Mutations in a minibinder against a Motiliproteus glutathione S-transferase N-terminal domain-containing protein

Target sequence: MKSVRRALGLGVSVLETLVPRNRKRTLKGLSLYHYPACPYCLRVRFAMHRLGVAVECRDIDRRRRWREQLEGEGGKVQVPCLRIAGGDGDVWLYESAAIVDYLQARAREEGR

Starting binder sequence: LKGLSKKERREIRAELQEKYDHLSRTLDIFENDADKDPFAPEFIAFVRRARKMSFDAMEWFAREEAEEAQ

Modelled complex:
């Protein structure tokens, strides 16, 4: 069962299969709320691979607590959403294009 | 395929179809999306390749099932 599924590419991210995982830098204080089949979430995760960065990912379909946090603290159950830790409170960034822009800026800062 | 129950085969077929459908939907969204960024062309190419892989897996599984039924 598991070996047939693996040979067919089931249970493995297409990102891991087609895009080399060469994550050298975990960006601290960031969490990405997502679910695997979400198109815009895949777009953000693709950008992370291209930028060479890693962010903690929280699958809202796998853990009810992630969905509850997104709704209660973020304000709406919408993904992708990037949670950015801050001293005066966390920022909940909801648009995939804005998330990619933010990650790109952070990757440039961390890569120096 | 001889180690797989009818239920397991149904589940695999459904999972393969679901993966292909999700990648097809992703491609449709981003080929028509006005949202432009520096990674968009590469992302679209990646999704096309991923969809092709999922289609090939579906085709292979269907062929194996047909051969087993003989």
């Amino acid at each position: 069962m598991k070996s047939v599924r693996r040979a067919l590419g089931l249970g493995v991210s297409v990102l891991e299969t087609l895009v080399p995982r060469n994550r050298k830098r975990t960006l601290k204080g960031l969490s990405l709320y997502h679910y695997p089949a979400c198109p815009y979430c895949l777009r953000v995760r693709f950008a992370m691979h291209r930028l060479g960065v890693a962010v903690e990912c929280r699958d809202i379909d796998r853990r009810r607590r992630w969905r509850e946090q997104l709704e209660g603290e973020g304000g709406k159950v919408q993904v992708p959403c990037l949670r950015i830790a801050g001293g005066d409170g966390d920022v909940w960034l909801y648009e995939s294009a804005a998330i990619v822009d933010y990650l790109q800026a952070r990757a440039r800062e961390e890569g120096r | 395929l001889k180690g797989l129950s009818k239920k397991e085969r149904r589940e695999i077929r459904a999972e393969l179809q679901e993966k292909y459908d999700h990648l097809s939907r992703t491609l449709d969204i981003f080929e028509n999306d006005a949202d432009k960024d520096p990674f968009a062309p590469e992302f679209i190419a990646f999704v096309r390749r991923a969809r092709k892989m999922s289609f090939d897996a579906m085709e292979w599984f269907a062929r194996e099932e047909a051969e087993e039924a003989q």

All structures and outcomes below are computational predictions, and none comes from an experiment.

Design 1. With F46W, the binder is predicted to hold the target less firmly than the starting design, which serves as the reference. Binder Phe46, in helix 2, lies against a hydrophobic patch of target Val14, Leu15, Leu18, Val19, Leu42 and Phe46. Tryptophan reaches the same residues, but binder Ala50 moves from target Val14 to Leu18, and binder Ile12 loses target Met1. The larger ring may fit only by displacing its neighbours.

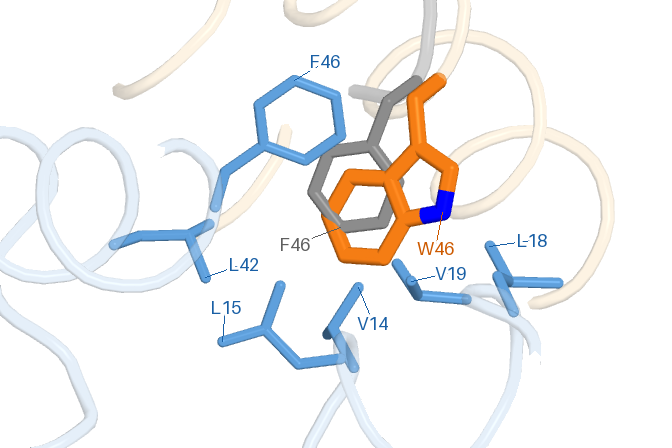
F46W beside target Val14, Leu18 and Phe46, with the old side chain gray, the new one orange and target residues blue. Throughout, dashed lines are the polar contacts of just the one model drawn; some don't hold up in repeat predictions, and the text doesn't count them.

Design 2. The R25Q variant should bind the target about as well as the reference. Arg25, in binder helix 1, only grazes target Ala37, whereas glutamine rests against target Pro39. The positive charge apparently contributes little here, and the reference is unchanged.

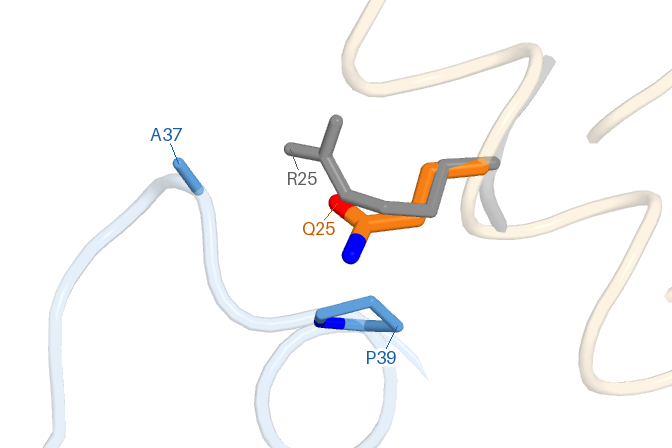
R25Q with target Ala37 and Pro39.

Design 3. Combining E8D, F30Y and R49W produces looser predicted binding than the reference. Binder Asp8 and Trp49 keep their predecessors' contacts with target Met1 and Leu18, respectively. Tyr30, in helix 1, retains target Tyr40 and Arg43 but loses Pro39. Elsewhere, binder Leu16 parts from target Leu8, and binder Phe46 from target Val19 and Leu42. A new salt bridge between binder Glu11 and target Arg5 seems not to offset the poorer packing, although no single mutation can be blamed.

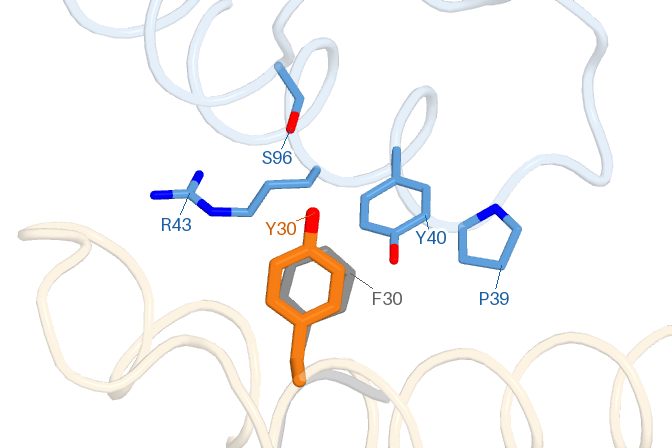
F30Y with target Pro39, Tyr40 and Arg43.

Design 4. Predicted binding goes down with K19G. Lys19, in binder helix 1, hydrogen-bonds to the backbone of target Gly9, while glycine makes no stable contact. Binder Glu8 and Ile12 also lose target Met1, and binder Glu15 loses target Leu10. Glycine probably both removes an anchor and makes the helix less stable.

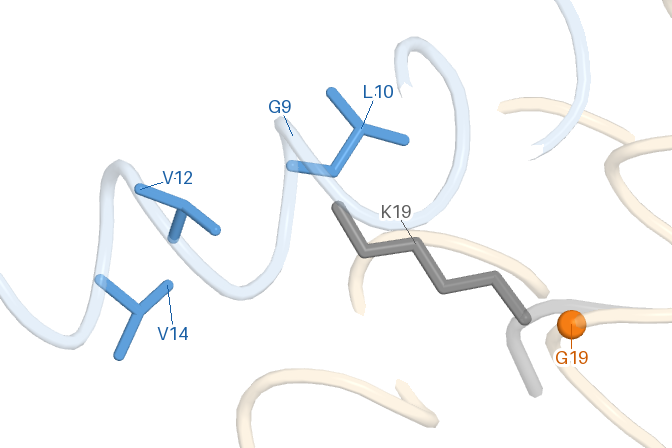
K19G with target Gly9, Leu10 and Val14.

Design 5. Following F30K, F39D and F61L, predicted binding is greatly reduced. The complex cannot be modelled reliably, so only the old contacts are informative. Binder Phe30 covers target Pro39, Tyr40 and Arg43; binder Phe39, in helix 2, sits among target Ala47, Arg50, Leu51 and Val100; and binder Phe61 touches target Leu8. Placing charges at largely nonpolar contacts is a plausible cause, but the mutations are not separated.

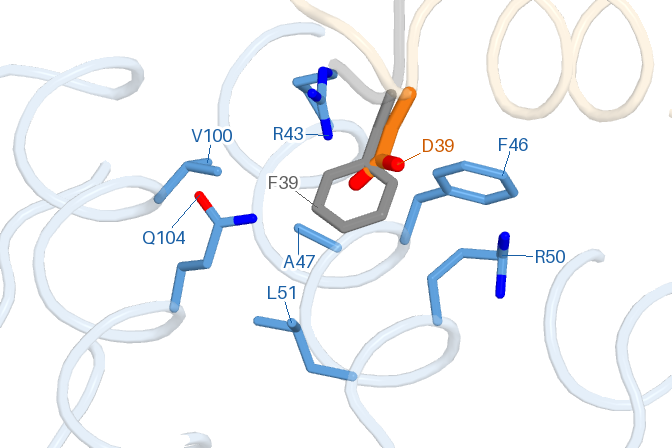
F39D near target Ala47, Arg50, Leu51 and Val100, with the variant laid onto the earlier design's pose.

Design 6. With F46Y, the binder is expected to hold the target less firmly than the reference. Tyrosine keeps most of the phenylalanine's contacts and hydrogen-bonds to the backbone of target Val14 and Leu15. However, it loses target Leu42, and binder Phe39 loses target Val100. As with tryptophan, enlarging this side chain may disturb the seating of helix 2, and the hydrogen bonds do not appear to compensate.

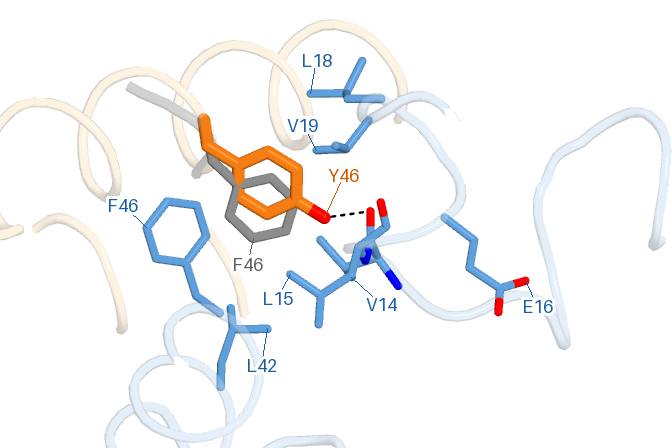
F46Y with target Val14, Leu15, Leu18 and Leu42.

Design 7. The variant carrying T26I, I29V and A57R should bind less tightly than the reference. In binder helix 1, Ile26 touches target Pro39 as threonine does, while the shorter Val29 keeps target Tyr40 but loses Pro39. Arg57, in helix 2, preserves alanine's contact with target Leu8 and adds a hydrogen bond to its backbone. Binder Phe46 loses target Leu42, and binder Ala50 loses target Val14. Thinner nonpolar packing may explain the decline, which cannot be assigned to one mutation.

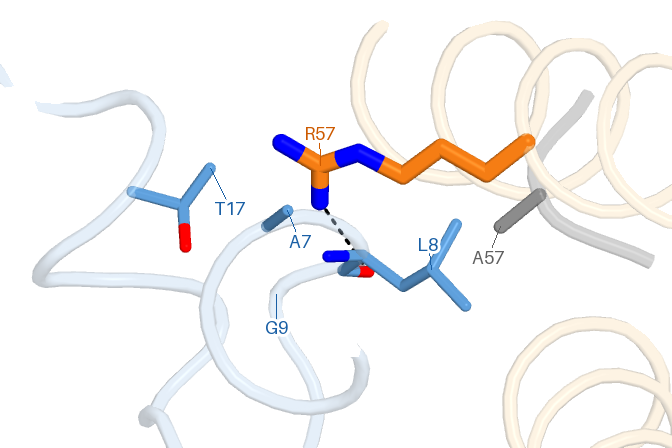
A57R with target Ala7, Leu8 and Gly9.

Design 8. D35L, F46Q and R49L together produce predicted binding roughly equivalent to the reference. Binder loop position 35 makes no lasting target contact before or after. Gln46 retains only target Leu18 from the hydrophobic patch, and Leu49 gives up the arginine's contact with that residue. Meanwhile, binder Lys19 gains a hydrogen bond to target Thr17, and binder His22 reaches target Val14, which may compensate. A ring at binder position 46 thus seems dispensable in this combination. The reference is retained.

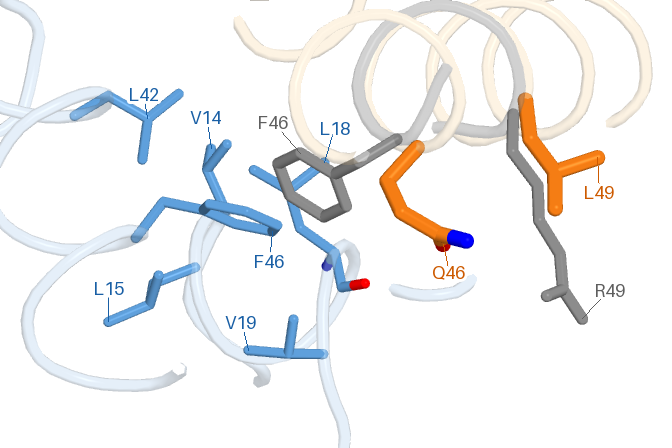
F46Q and R49L with target Val14, Leu18 and Phe46.

Design 9. Predicted binding stays essentially level with T26S. Both threonine and serine lie against target Pro39 from binder helix 1, suggesting that the threonine methyl group adds little. The mutation is not carried forward.

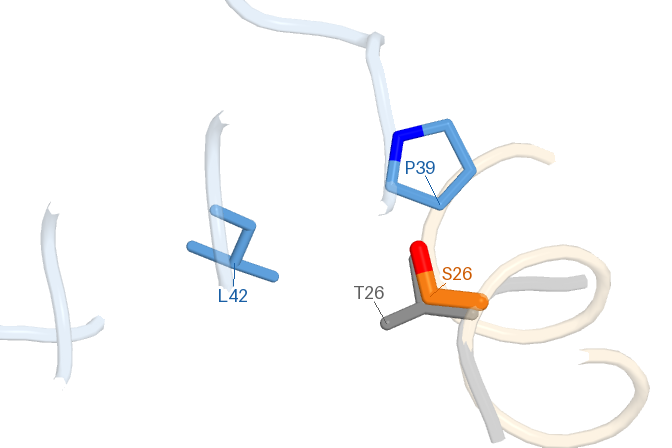
T26S with target Pro39 and Leu42.

Design 10. Following H22L, A50Q and A57D, predicted binding is enhanced. His22, in binder helix 1, contacts only target Ala37, whereas leucine nestles among target Leu15, Ala37, Cys38, Pro39 and Leu42. In helix 2, position 50 exchanges target Val14 for Leu18, and position 57 leaves target Leu8 to brush Met1. The binding pose shifts: binder Leu4, Glu8 and Ile12 release target Met1, Ile12 meets target Val4 and Leu8, and binder Glu15 hydrogen-bonds to the backbone of target Val14. Leucine plausibly suits this nonpolar pocket better than histidine, though this design alone cannot apportion credit. It becomes the reference, with all three mutations.

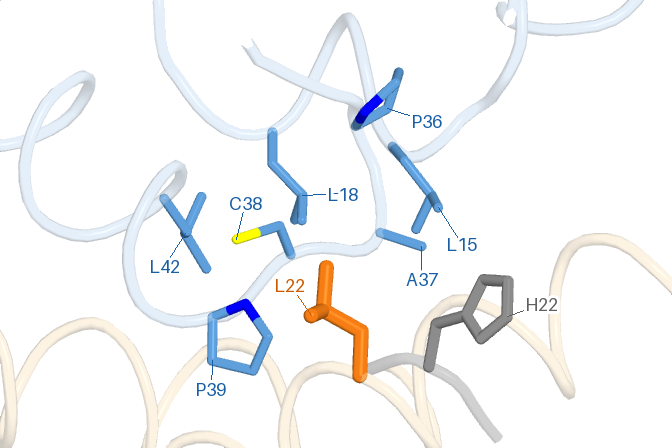
H22L with target Leu15, Ala37, Cys38, Pro39 and Leu42.

Design 11. With E15D, the binder is predicted to hold the target about as firmly as the new reference. The shorter aspartate, in binder helix 1, still touches target Val14 but lacks glutamate's hydrogen bond to its backbone. That bond therefore seems to matter little. Glu15 is kept.

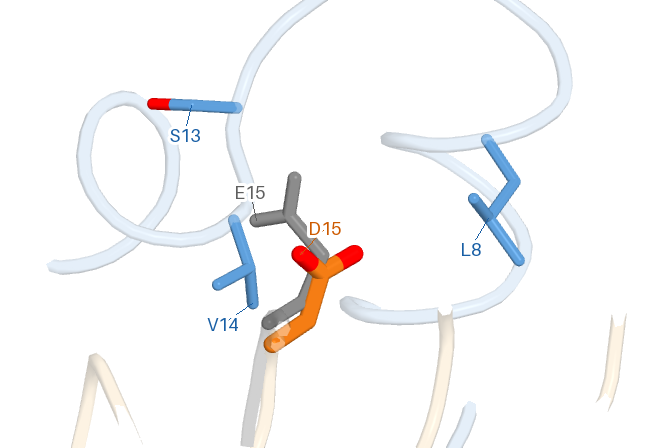
E15D with target Leu8, Ser13 and Val14.

Design 12. The L22F variant should bind about as well as the reference. Phenylalanine keeps the leucine's contacts and extends to target Leu18, while binder Glu15 loses its hydrogen bond to target Val14. The pocket appears to accept either an aliphatic or an aromatic hydrophobic side chain. Leu22 stays.

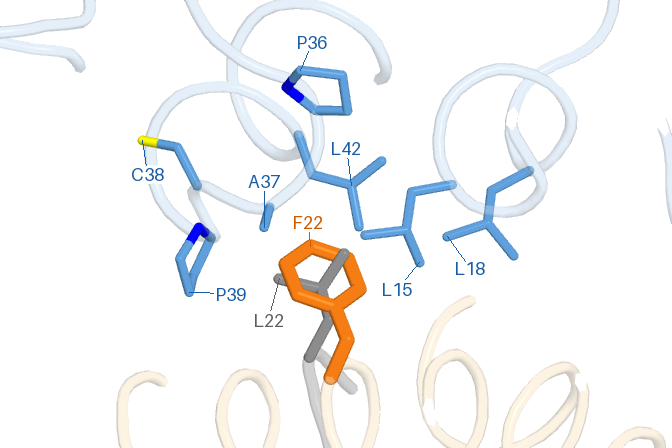
L22F with target Leu15, Leu18, Pro39 and Leu42.

Design 13. Introducing L22H, F46Y and D57N produces far looser predicted binding than the reference. Binder His22 hydrogen-bonds to the backbone of target Ala37 but abandons the rest of the pocket. Binder Tyr46 forms hydrogen bonds to target Thr17 and the Val14 backbone while losing Val19, and binder Asn57 moves from target Met1 to bond with the Leu8 backbone. The pose shifts, taking binder Ile12 off target Val4 and Leu8. The added polar contacts seem a poor exchange for the lost packing, though each mutation's share is unresolved.

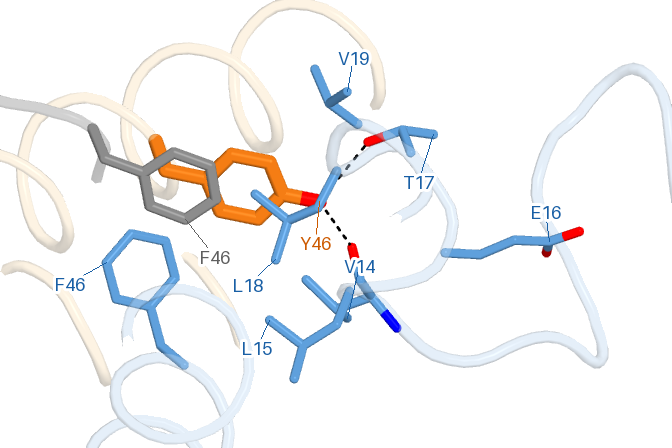
F46Y with target Val14, Leu15, Thr17 and Leu18.

Design 14. Predicted binding falls sharply with P38Y. Pro38, in the loop between the binder helices, makes only slight contact with target Gln104, while tyrosine leans on target Tyr40. The pose changes, and packing is lost between binder Asp37 and target Arg43, binder Leu22 and target Leu15, and binder Ile12 and target Val4. Proline may hold the loop in a shape that positions both helices, or the bulky tyrosine may pull the binder out of register.

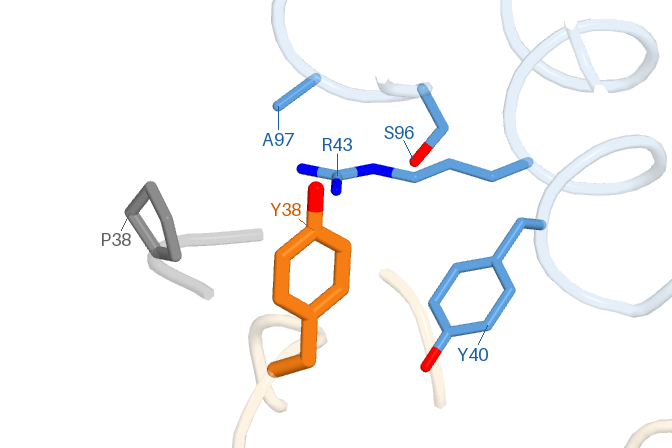
P38Y near target Tyr40 and Arg43, with the old binder laid onto the new pose.

Design 15. Following L22H alone, predicted binding is reduced. Histidine hydrogen-bonds to the backbone of target Ala37 and touches Pro39, but loses Leu15, Cys38 and Leu42. The pose shifts and contacts of the starting design return, including binder Leu4 and Glu8 on target Met1 and the salt bridge from binder Glu15 to target Arg5. Because binder Gln50 and Asp57 remain, this reversion isolates Leu22 as a contributor to the gain in design 10, probably by filling the pocket.

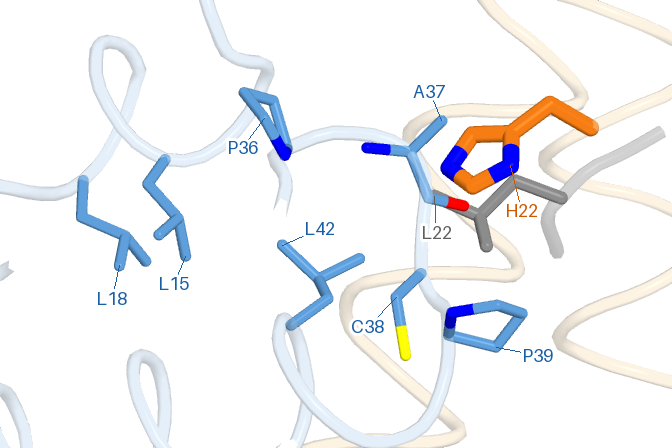
L22H with target Leu15, Ala37, Pro39 and Leu42.

Design 16. With E18R, the binder is predicted to hold the target more firmly than the reference. Glu18, in binder helix 1, scarcely reaches target Leu15, whereas arginine lies against it. Binder Ile12 also regains target Met1, and binder Glu15 forms a hydrogen bond to target Ser13. The longer aliphatic stem of arginine probably covers the leucine better than glutamate can. This design becomes the reference.

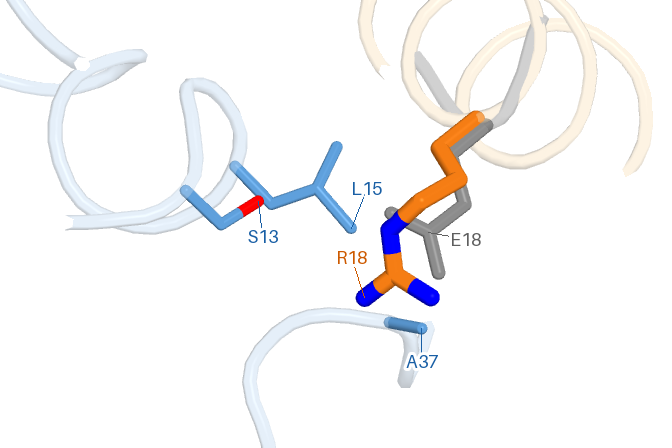
E18R with target Ser13, Leu15 and Ala37.

Design 17. The variant carrying T26F, I29W and K36D should bind far less tightly than the reference. No dependable pose is obtained. In the reference, binder Thr26 and Ile29 sit against target Pro39, with Ile29 also on Tyr40, and binder loop residue Lys36 skims target Arg43. Large aromatic side chains may overcrowd the surface around Pro39, but the charge reversal could also contribute.

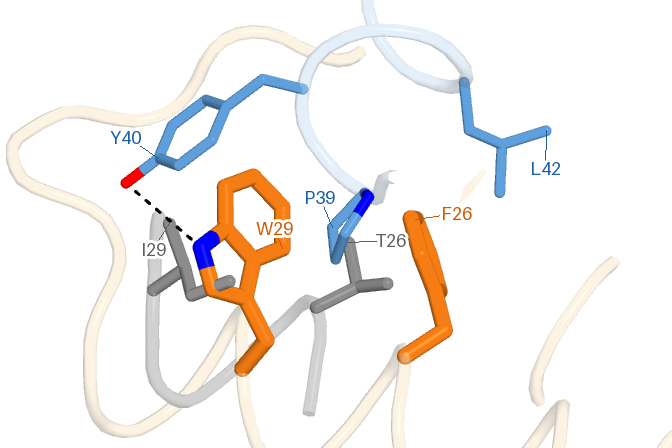
I29W and T26F with target Pro39, Tyr40 and Leu42.

The best design overall is design 16, which carries E18R, H22L, A50Q and A57D. Its interface is modelled confidently, and it is predicted to bind far better than the starting design.

Final binder sequence: LKGLSKKERREIRAELQRKYDLLSRTLDIFENDADKDPFAPEFIAFVRRQRKMSFDDMEWFAREEAEEAQ

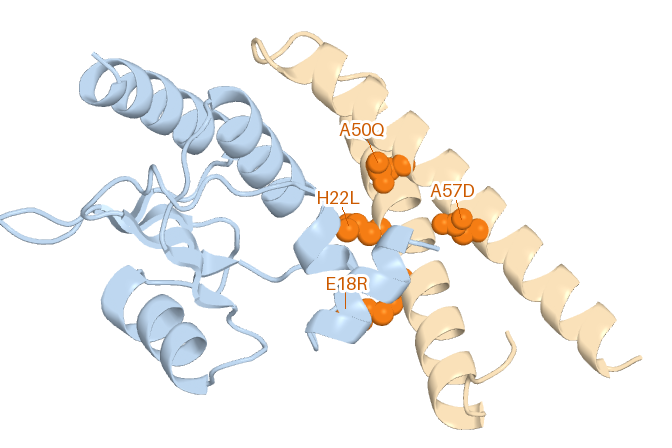
The final complex, with the target pale blue, the binder pale orange and side chains that differ from the start as orange spheres.

Against this target, the predictions favor a closely fitted, mainly hydrophobic interface. Binder position 22 prefers leucine or phenylalanine to histidine in the pocket lined by target Leu15, Ala37, Pro39 and Leu42, and position 18 prefers arginine to glutamate over target Leu15. Binder Ile29 and Phe30 cover target Pro39 and Tyr40, binder Phe39 lies against target Ala47, Leu51 and Val100, and binder Phe43 meets target Leu42 and Phe46. Salt bridges from binder Asp37 to target Arg43 and from binder Glu42 to target Arg50 flank this core. These contacts appear in both the starting and final models, although none is tested alone.

The predictions tolerate Asp15, Gln25 and Ser26 in the binder, and Gln46 in one combination. They disfavor tryptophan or tyrosine in place of binder Phe46, glycine at 19 and tyrosine in place of Pro38. With less certainty, since the mutations occur in groups, they also disfavor charges at binder positions 30 and 39 and large aromatics at 26 and 29. Throughout, extra hydrogen bonds to the target backbone appear to be a weak substitute for nonpolar packing.